Shaping a nanobody against PagP

An arginine stands on a strand of PagP, the lipid A acyltransferase of Bordetella bronchiseptica, in a site it shares with a tyrosine and several acidic loops. We follow a nanobody against this site as a script makes substitutions, each step starting from the best design so far, the incumbent. Every structure and binding effect here is computed rather than measured.

The target sequence: CDGWPSWARGACQRVDQIWNEGGNDLYLTGYSWHNRAMYSSDKIRSFNELAWGGGLGKSIYDEDGDWQGLYAMAFLDSHSDIEPIAGYGFQKIGRIGADTRLGIGYTVFLTSRSDIMSRVPFPGILPLVSAGYRDATLYATYIPGGKGNGNVLFMFGRWEF

The starting nanobody: EVQLVESGGGVVQPGRSLRLSCAASGFTLSKNFMSWVRQAPGKGLEWIGDITIKGKTFYNPSLKSLVTISRDDSTNTLYLQMNSLRAEDTAIYYCAKADDPRNYYYDLWGKGTLVTVSS

Folding the sequences together gives this model.
């Protein structure tokens, strides 16, 4: 990270810490729910809402007990096409028991879709909430949009190993 | 030698306050996640709360209004302030060093200090 600009060095050092000190994560995806109020019944029936996929990552719990992770995943999008995604996630963690945590935060990522710019990668940022028990965490995000576009609840799991 | 020693327990009347201390030796408290845990007679362990490396605290929701965790880095001592004590707060109180910031695994425990709340 020493060769990076001073304004980016902190981010580089955190990424390096996650990669070198972080634990291993297994991600499993499984569901995208399209807001029924924003889509016609016919269009909903054309979607694949079983978003099977998986991935791997590395993550830490930082000095405040908050979660930071790097990941790479691939899953089936609403049209049953493969959507690769890689990025960074942050969760501010609140504890509600010895083994139980809740989180709220965001993810920033790069992804590619067959129906967007012929698979040219594009960036994104999404809000992300979580609930975890020991080594398992369930995440959810909502992808906003207009009628017939976006407005999707996406859920996935993480297992620390 | 690496150890944790609790003190400050004893017999107190209901409604009173009590501050427990946990002196650490052989390691630095402020570089570790620390927890307070208690065990009432005949019951399992009950998590009271945590303090993070940067001093952020988390508490068991059922105890949050009654307890405060603090740390004095100059004396390497962890504190548990308990207010409005009730008979059900009678327990052995332990401090523990968490190996994992999720606190489901503790790699170092103190000997415990007995608190008895009795009229």
């Amino acid at each position: 990270c020493d060769g990076w600009p001073s304004w980016a060095r902190g981010a580089c050092q955190r990424v390096d810490q996650i990669w070198n000190e972080g634990g291993n994560d297994l991600y499993l995806t499984g569901y995208s729910w399209h807001n029924r109020a924003m889509y016609s019944s016919d269009k909903i029936r054309s979607f694949n809402e079983l978003a099977w996929g998986g991935g791997l990552g590395k993550s830490i719990y930082d000095e405040d007990g908050d979660w930071q992770g790097l990941y790479a995943m691939a899953f089936l999008d609403s049209h049953s096409d493969i959507e690769p995604i890689a990025g960074y996630g942050f969760q501010k963690i609140g504890r509600i028991g010895a083994d139980t945590r809740l989180g709220i935060g965001y993810t920033v990522f790069l992804t590619s879709r067959s129906d967007i710019m012929s698979r040219v990668p594009f960036p994104g940022i999404l809000p992300l909430v979580s609930a975890g028990y020991r080594d398992a965490t369930l995440y959810a995000t909502y992808i906003p949009g207009g009628k017939g576009n976006g407005n999707v609840l996406f859920m996935f799991g993480r297992w620390e190993f | 030698e690496v150890q944790l020693v609790e003190s400050g327990g004893g017999v107190v009347q209901p409604g009173r306050s009590l501050r427990l201390s946990c002196a650490a030796s052989g390691f630095t408290l402020s570089k570790n996640f620390m927890s307070w845990v208690r065990q009432a007679p005949g019951k399992g362990l009950e998590w009271i709360g945590d303090i993070t490396i940067k001093g952020k605290t988390f508490y068991n929701p059922s105890l949050k209004s009654l307890v405060t965790i603090s740390r004095d880095d100059s004396t390497n001592t962890l504190y548990l302030q308990m207010n409005s004590l009730r008979a059900e707060d009678t327990a052995i109180y332990y401090c523990a060093k968490a190996d994992d910031p999720r606190n489901y695994y503790y790699d170092l425990w103190g000997k415990g200090t007995l608190v008895t709340v009795s009229s």

Numbering is sequential along each chain, with no antibody scheme. The arginine is target R95, which at the start forms a salt bridge with binder D50. The binder's CDR2 loop also lies along target E63 and D64, while its CDR3 reaches target Y61 and E160.

What happens with D50W+K54N+R102V, which changes both loops at once? Predicted affinity is far lower, and the starting design stays. The binder gives up the salt bridges from D50 to target R95 and from R102 to target E160, along with the lysine beside target E63 and D64. No reliable pose emerges, and no single substitution can be blamed.

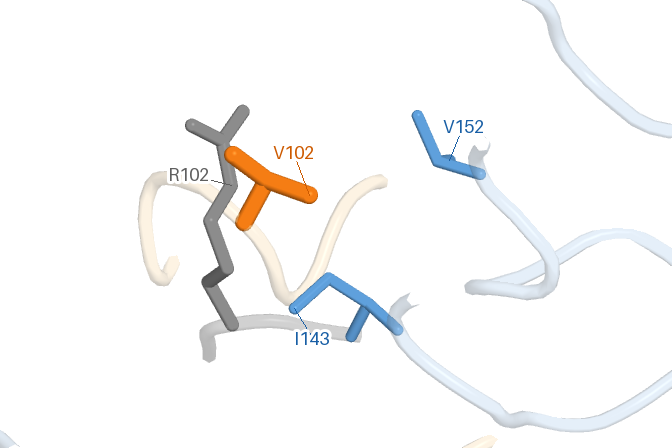
R102V near target I143 and V152, with the old binder laid onto the new pose, the old side chain gray, the new one orange and target residues blue. Dashes in these pictures mark polar contacts in a single prediction; the discussion ignores those that don't recur across predictions.

How does I53N fare in CDR2? It is predicted to impair binding severely and is dropped. Binder I53 rests against target E63, their backbones hydrogen bonded, whereas the asparagine variant cannot be placed with confidence. A nonpolar side chain here may help seat the loop.

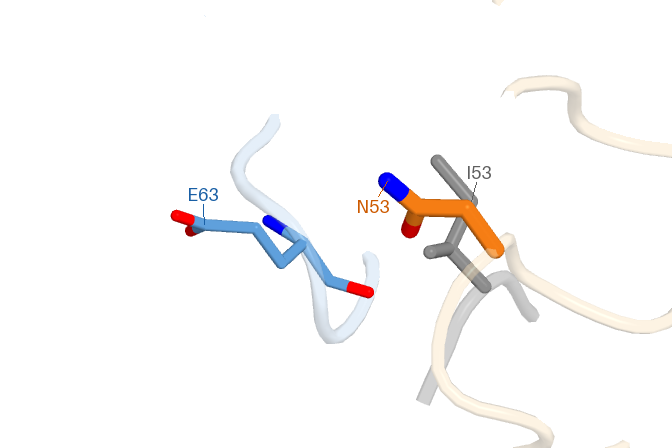
I53N, shown with target E63.

What about K54H, next door? This is a much poorer predicted binder, so the incumbent stands. Binder K54 shares a backbone hydrogen bond with target E63 and touches both E63 and D64. A rigid ring may fit this acidic turn badly, though the new pose is too uncertain to tell.

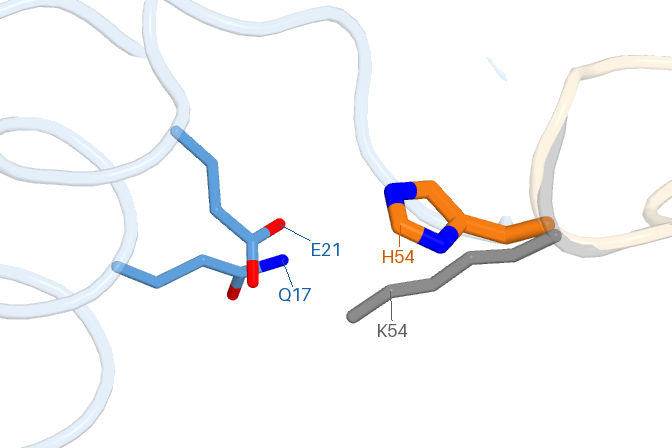
K54H near target Q17 and E21, with the old binder superimposed on the new pose.

What does R102Y do in CDR3? Predicted affinity is about the same, and arginine is kept. The salt bridge to target E160 goes, but tyrosine retains contact with target Y61, adds G65, I93, R95 and R101, and hydrogen bonds to the G65 backbone. Broader packing plausibly makes up for the lost charge pair.

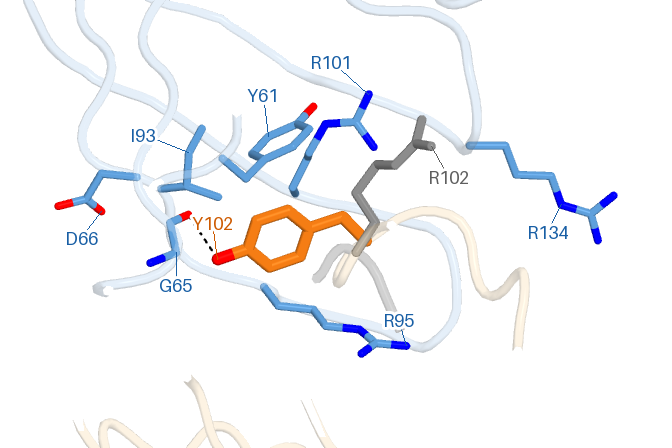
R102Y among target Y61, G65, I93, R95 and R101.

Back in CDR2, what comes of K54S? It is predicted to improve binding and gives a new incumbent. Serine preserves the lysine's backbone bond and packing, and adds hydrogen bonds to target D64 and the backbone of E63. Given the histidine result, this turn seems to prefer a small hydroxyl group to either a ring or a long, charged chain.

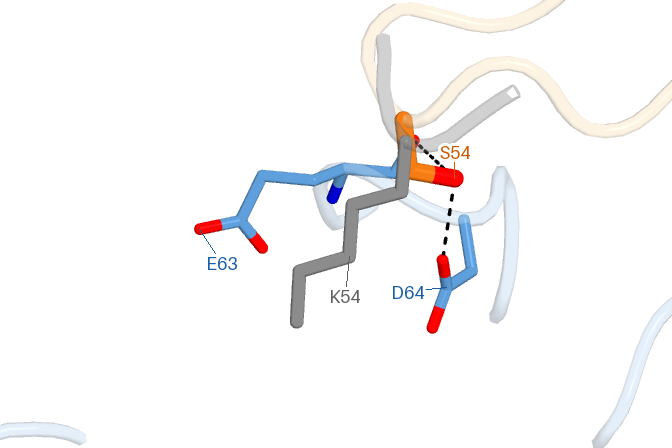
K54S beside target E63 and D64.

Does K56R, further along CDR2, make a difference? It is expected to leave affinity essentially unchanged, and lysine stays. Arginine gains a salt bridge to target D66 and hydrogen bonds to the backbones of target D64 and I93. Like lysine, however, it sits near the positive target K92, and binder S54 loses its packing against D64, so gains and losses may cancel.

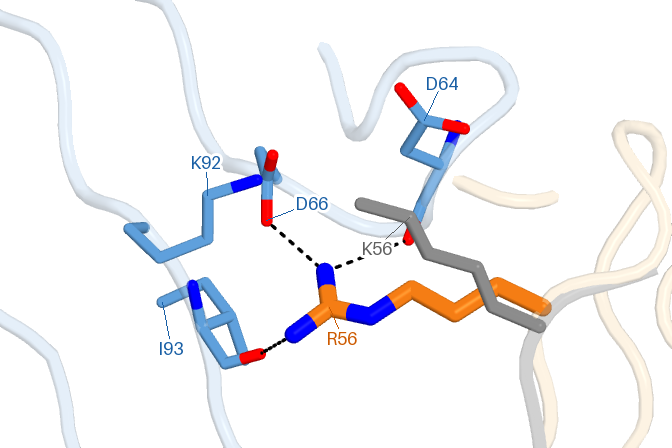
K56R with target D64, D66, K92 and I93.

What if F33A trims a ring from CDR1? Predicted affinity is lower, and the substitution is set aside. Binder F33 only grazes target Y61, D62 and G65, and alanine makes no lasting contact. The cost may be indirect, since binder R102 loses its salt bridge to target E160 and binder P101 its backbone hydrogen bond to target R95.

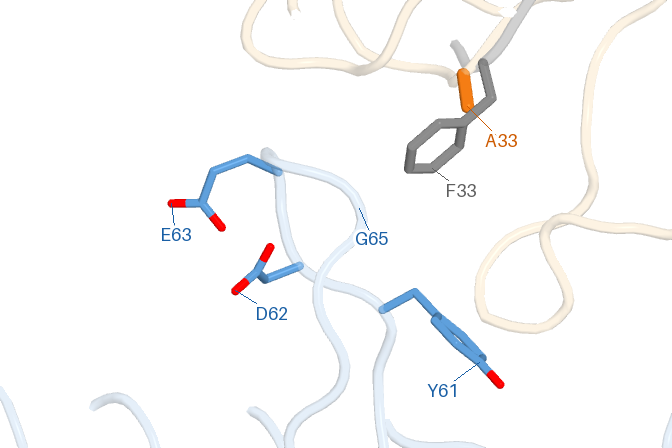
F33A facing target Y61, D62, E63 and G65.

And F33H at the same position? The result is a comparable predicted binder, which leaves the incumbent in place. Histidine hydrogen bonds to the backbone of target D62, while the bond from binder P101 to target R95 again disappears. The comparison with alanine suggests that a ring here helps support the neighboring loops as they now stand.

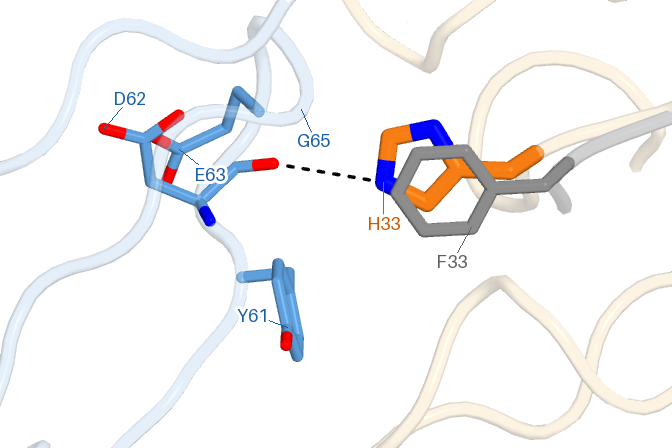
F33H facing target Y61, D62, E63 and G65.

Where does Y104N in CDR3 lead? Predicted affinity hardly moves, and tyrosine remains. Its ring lies against target R134 and D135, whereas asparagine touches and hydrogen bonds to target D99. A small polar side chain apparently trades one foothold for another of similar value.

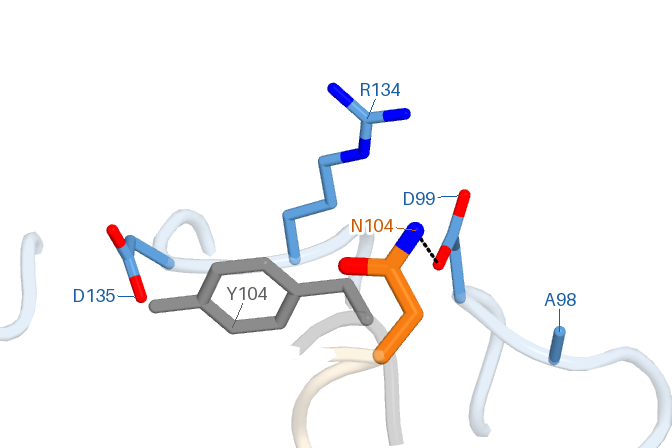
Y104N with target A98, D99, R134 and D135.

What follows when F33A+T52F+I53P alters CDR1 and CDR2 together? The combination is expected to enhance affinity, and all three substitutions enter the incumbent. At binder position 52, phenylalanine gives up threonine's hydrogen bond to the target E63 backbone but extends the packing from target D64 to G65 and R95. Binder P53 still leans on E63, without the backbone bond, and A33 has no steady partner.

Alanine alone was unfavorable, so context evidently matters. Perhaps the new ring replaces bulk lost at position 33 while proline stiffens the loop, but the credit cannot be divided.

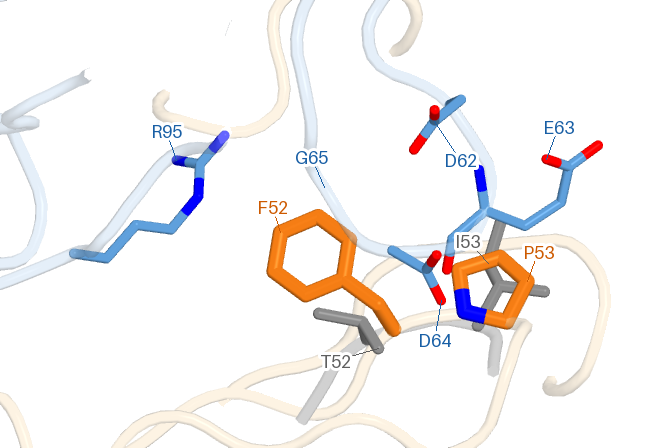
T52F+I53P against target D62, E63, D64, G65 and R95.

How does CDR3 take to P101L? This is a better predicted binder, and leucine is carried forward. Proline merely brushes target G23 and Y61, while leucine settles against target G22. Glycine leaves backbone exposed, which a longer side chain can plausibly cover. Binder D50 also regains its salt bridge to target R95, which may contribute.

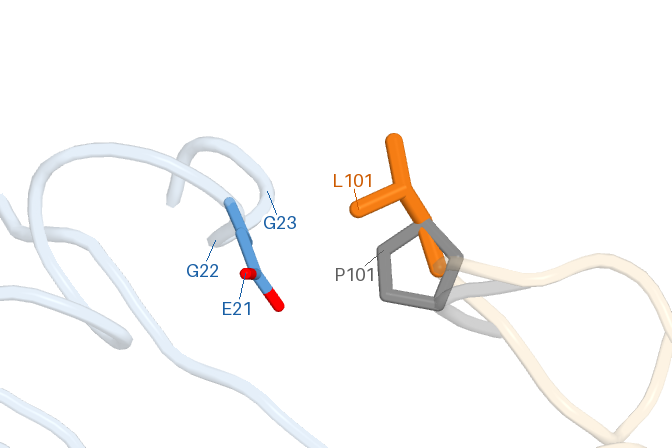
P101L next to target E21, G22 and G23.

What if L101K puts a charge there? Predicted affinity stays level, so leucine is retained. Lysine exchanges packing on target G22 for a hydrogen bond to the backbone of target E21, and binder W47 and F58 lose some packing. Reach may matter more here than whether the tip is oily or charged.

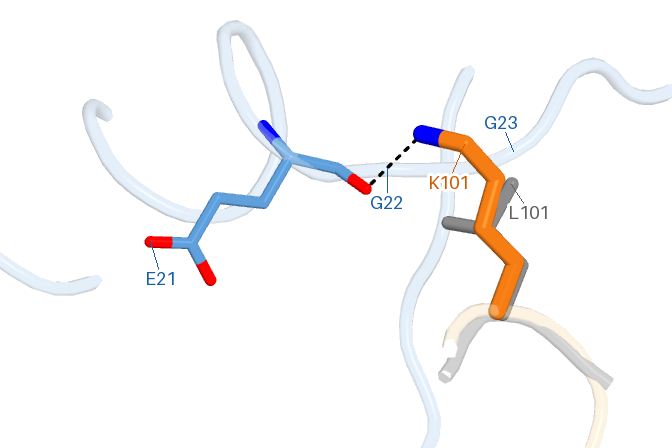
L101K next to target E21, G22 and G23.

What does Y104W, a larger ring in CDR3, bring? Predicted affinity is higher, and this becomes the incumbent. By now the tyrosine touches target R101, R134, D135 and E160. Tryptophan keeps those contacts and the hydrogen bond to D135, and also reaches target Y61. Hydrogen bonds to E160 and the R134 backbone are lost, suggesting that wider coverage outweighs them.

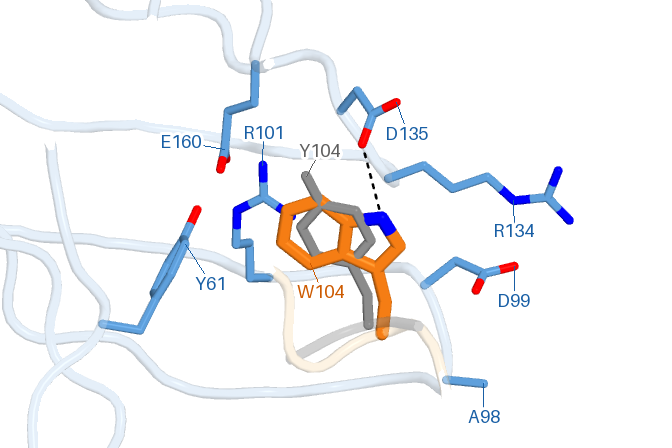
Y104W among target Y61, R101, R134, D135 and E160.

How about Y105H, one residue along? It is expected to reduce affinity and is not kept. Tyrosine only skims target D135, and histidine forms a hydrogen bond with it. Elsewhere, though, binder F52 parts from target R95, binder F58 from target I93, and binder L101 shifts from target G22 to Y61 and D62. The local bond may come at the price of a poorer overall fit.

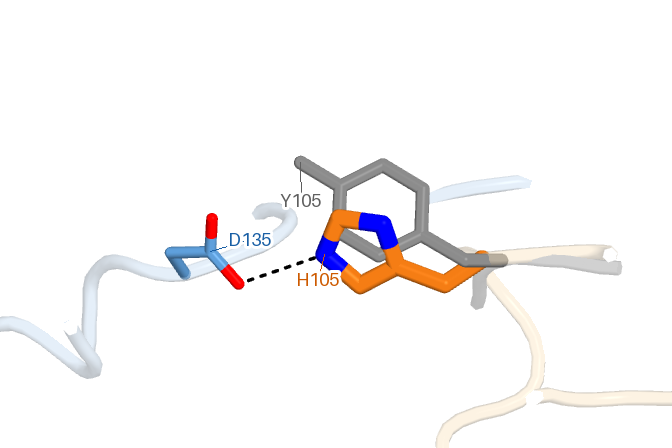
Y105H beside target D135.

With binder W104 in place, what does L101K do? It again has no clear effect on predicted binding, and leucine stays. Leucine now covers target G22 and G23, lysine only G22, and binder Y105 picks up a hydrogen bond to target D135. Either long side chain seems able to serve this patch.

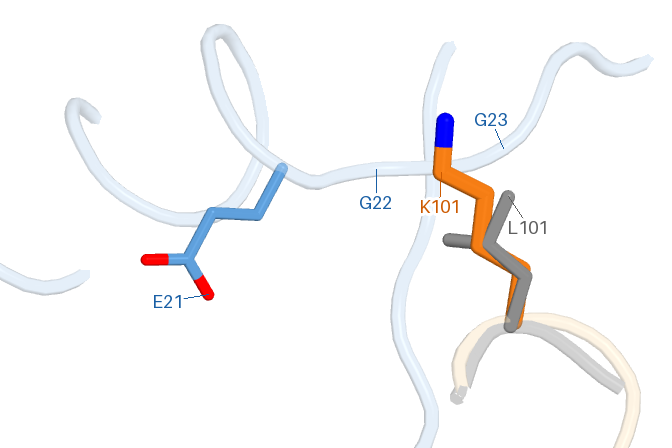
L101K with target E21, G22 and G23.

What comes of F58D+N103P+W104Y, spanning CDR2 and CDR3? Predicted affinity is much the same, and the incumbent holds. Binder D58 scarcely reaches target I93, G94 and R95, where phenylalanine lay. Binder P103 swaps asparagine's hydrogen bond to target R95 for packing against target Y61. Binder Y104 covers less than tryptophan but hydrogen bonds to target Y61 and R101. New bonds from binder K56 to the target backbone may help offset the lost packing, though the separate effects are unknown.

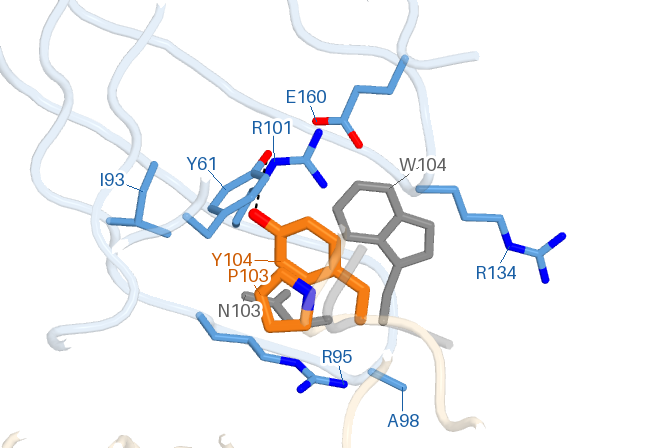
N103P+W104Y with target Y61, R95, R101, R134 and E160.

The best design overall is therefore F33A+T52F+I53P+K54S+P101L+Y104W, a far better predicted binder than the start, with an interface modelled at moderate confidence.

Its sequence: EVQLVESGGGVVQPGRSLRLSCAASGFTLSKNAMSWVRQAPGKGLEWIGDIFPSGKTFYNPSLKSLVTISRDDSTNTLYLQMNSLRAEDTAIYYCAKADDLRNWYYDLWGKGTLVTVSS

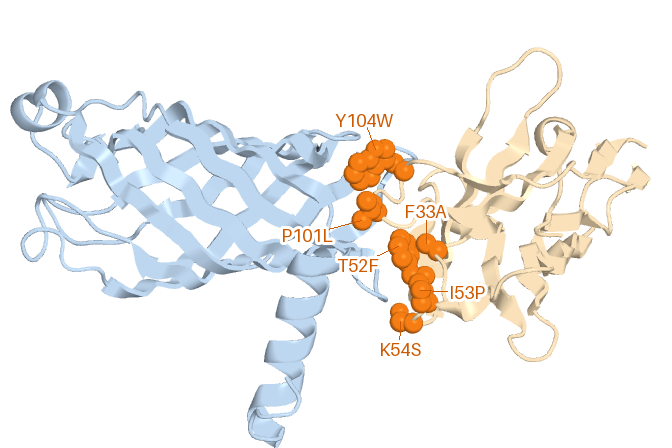
The whole final complex, with the target pale blue, the binder pale orange and side chains that differ from the start as orange spheres.

What, then, does PagP want from a binder? Around target R95, the predictions favor a design with an acid at binder position 50, a hydrogen bond from N103, and aromatic packing from F52, F58 and framework W47, although none of these is tested alone. At the target's E63 and D64 turn, they favor a nonpolar residue at binder position 53 and a small hydroxyl at 54. In CDR3, they favor a side chain at 101 long enough to reach target G22, and a broad aromatic at 104 spanning target Y61, R134 and D135. Binder position 56 accepts lysine or arginine, and 102 arginine or tyrosine.

The predictions argue against asparagine at binder position 53, histidine at 54 or 105, the combination D50W+K54N+R102V, and alanine at 33 without the accompanying CDR2 substitutions. They also caution against choosing a substitution for a new hydrogen bond alone, before seeing what happens to the rest of the interface.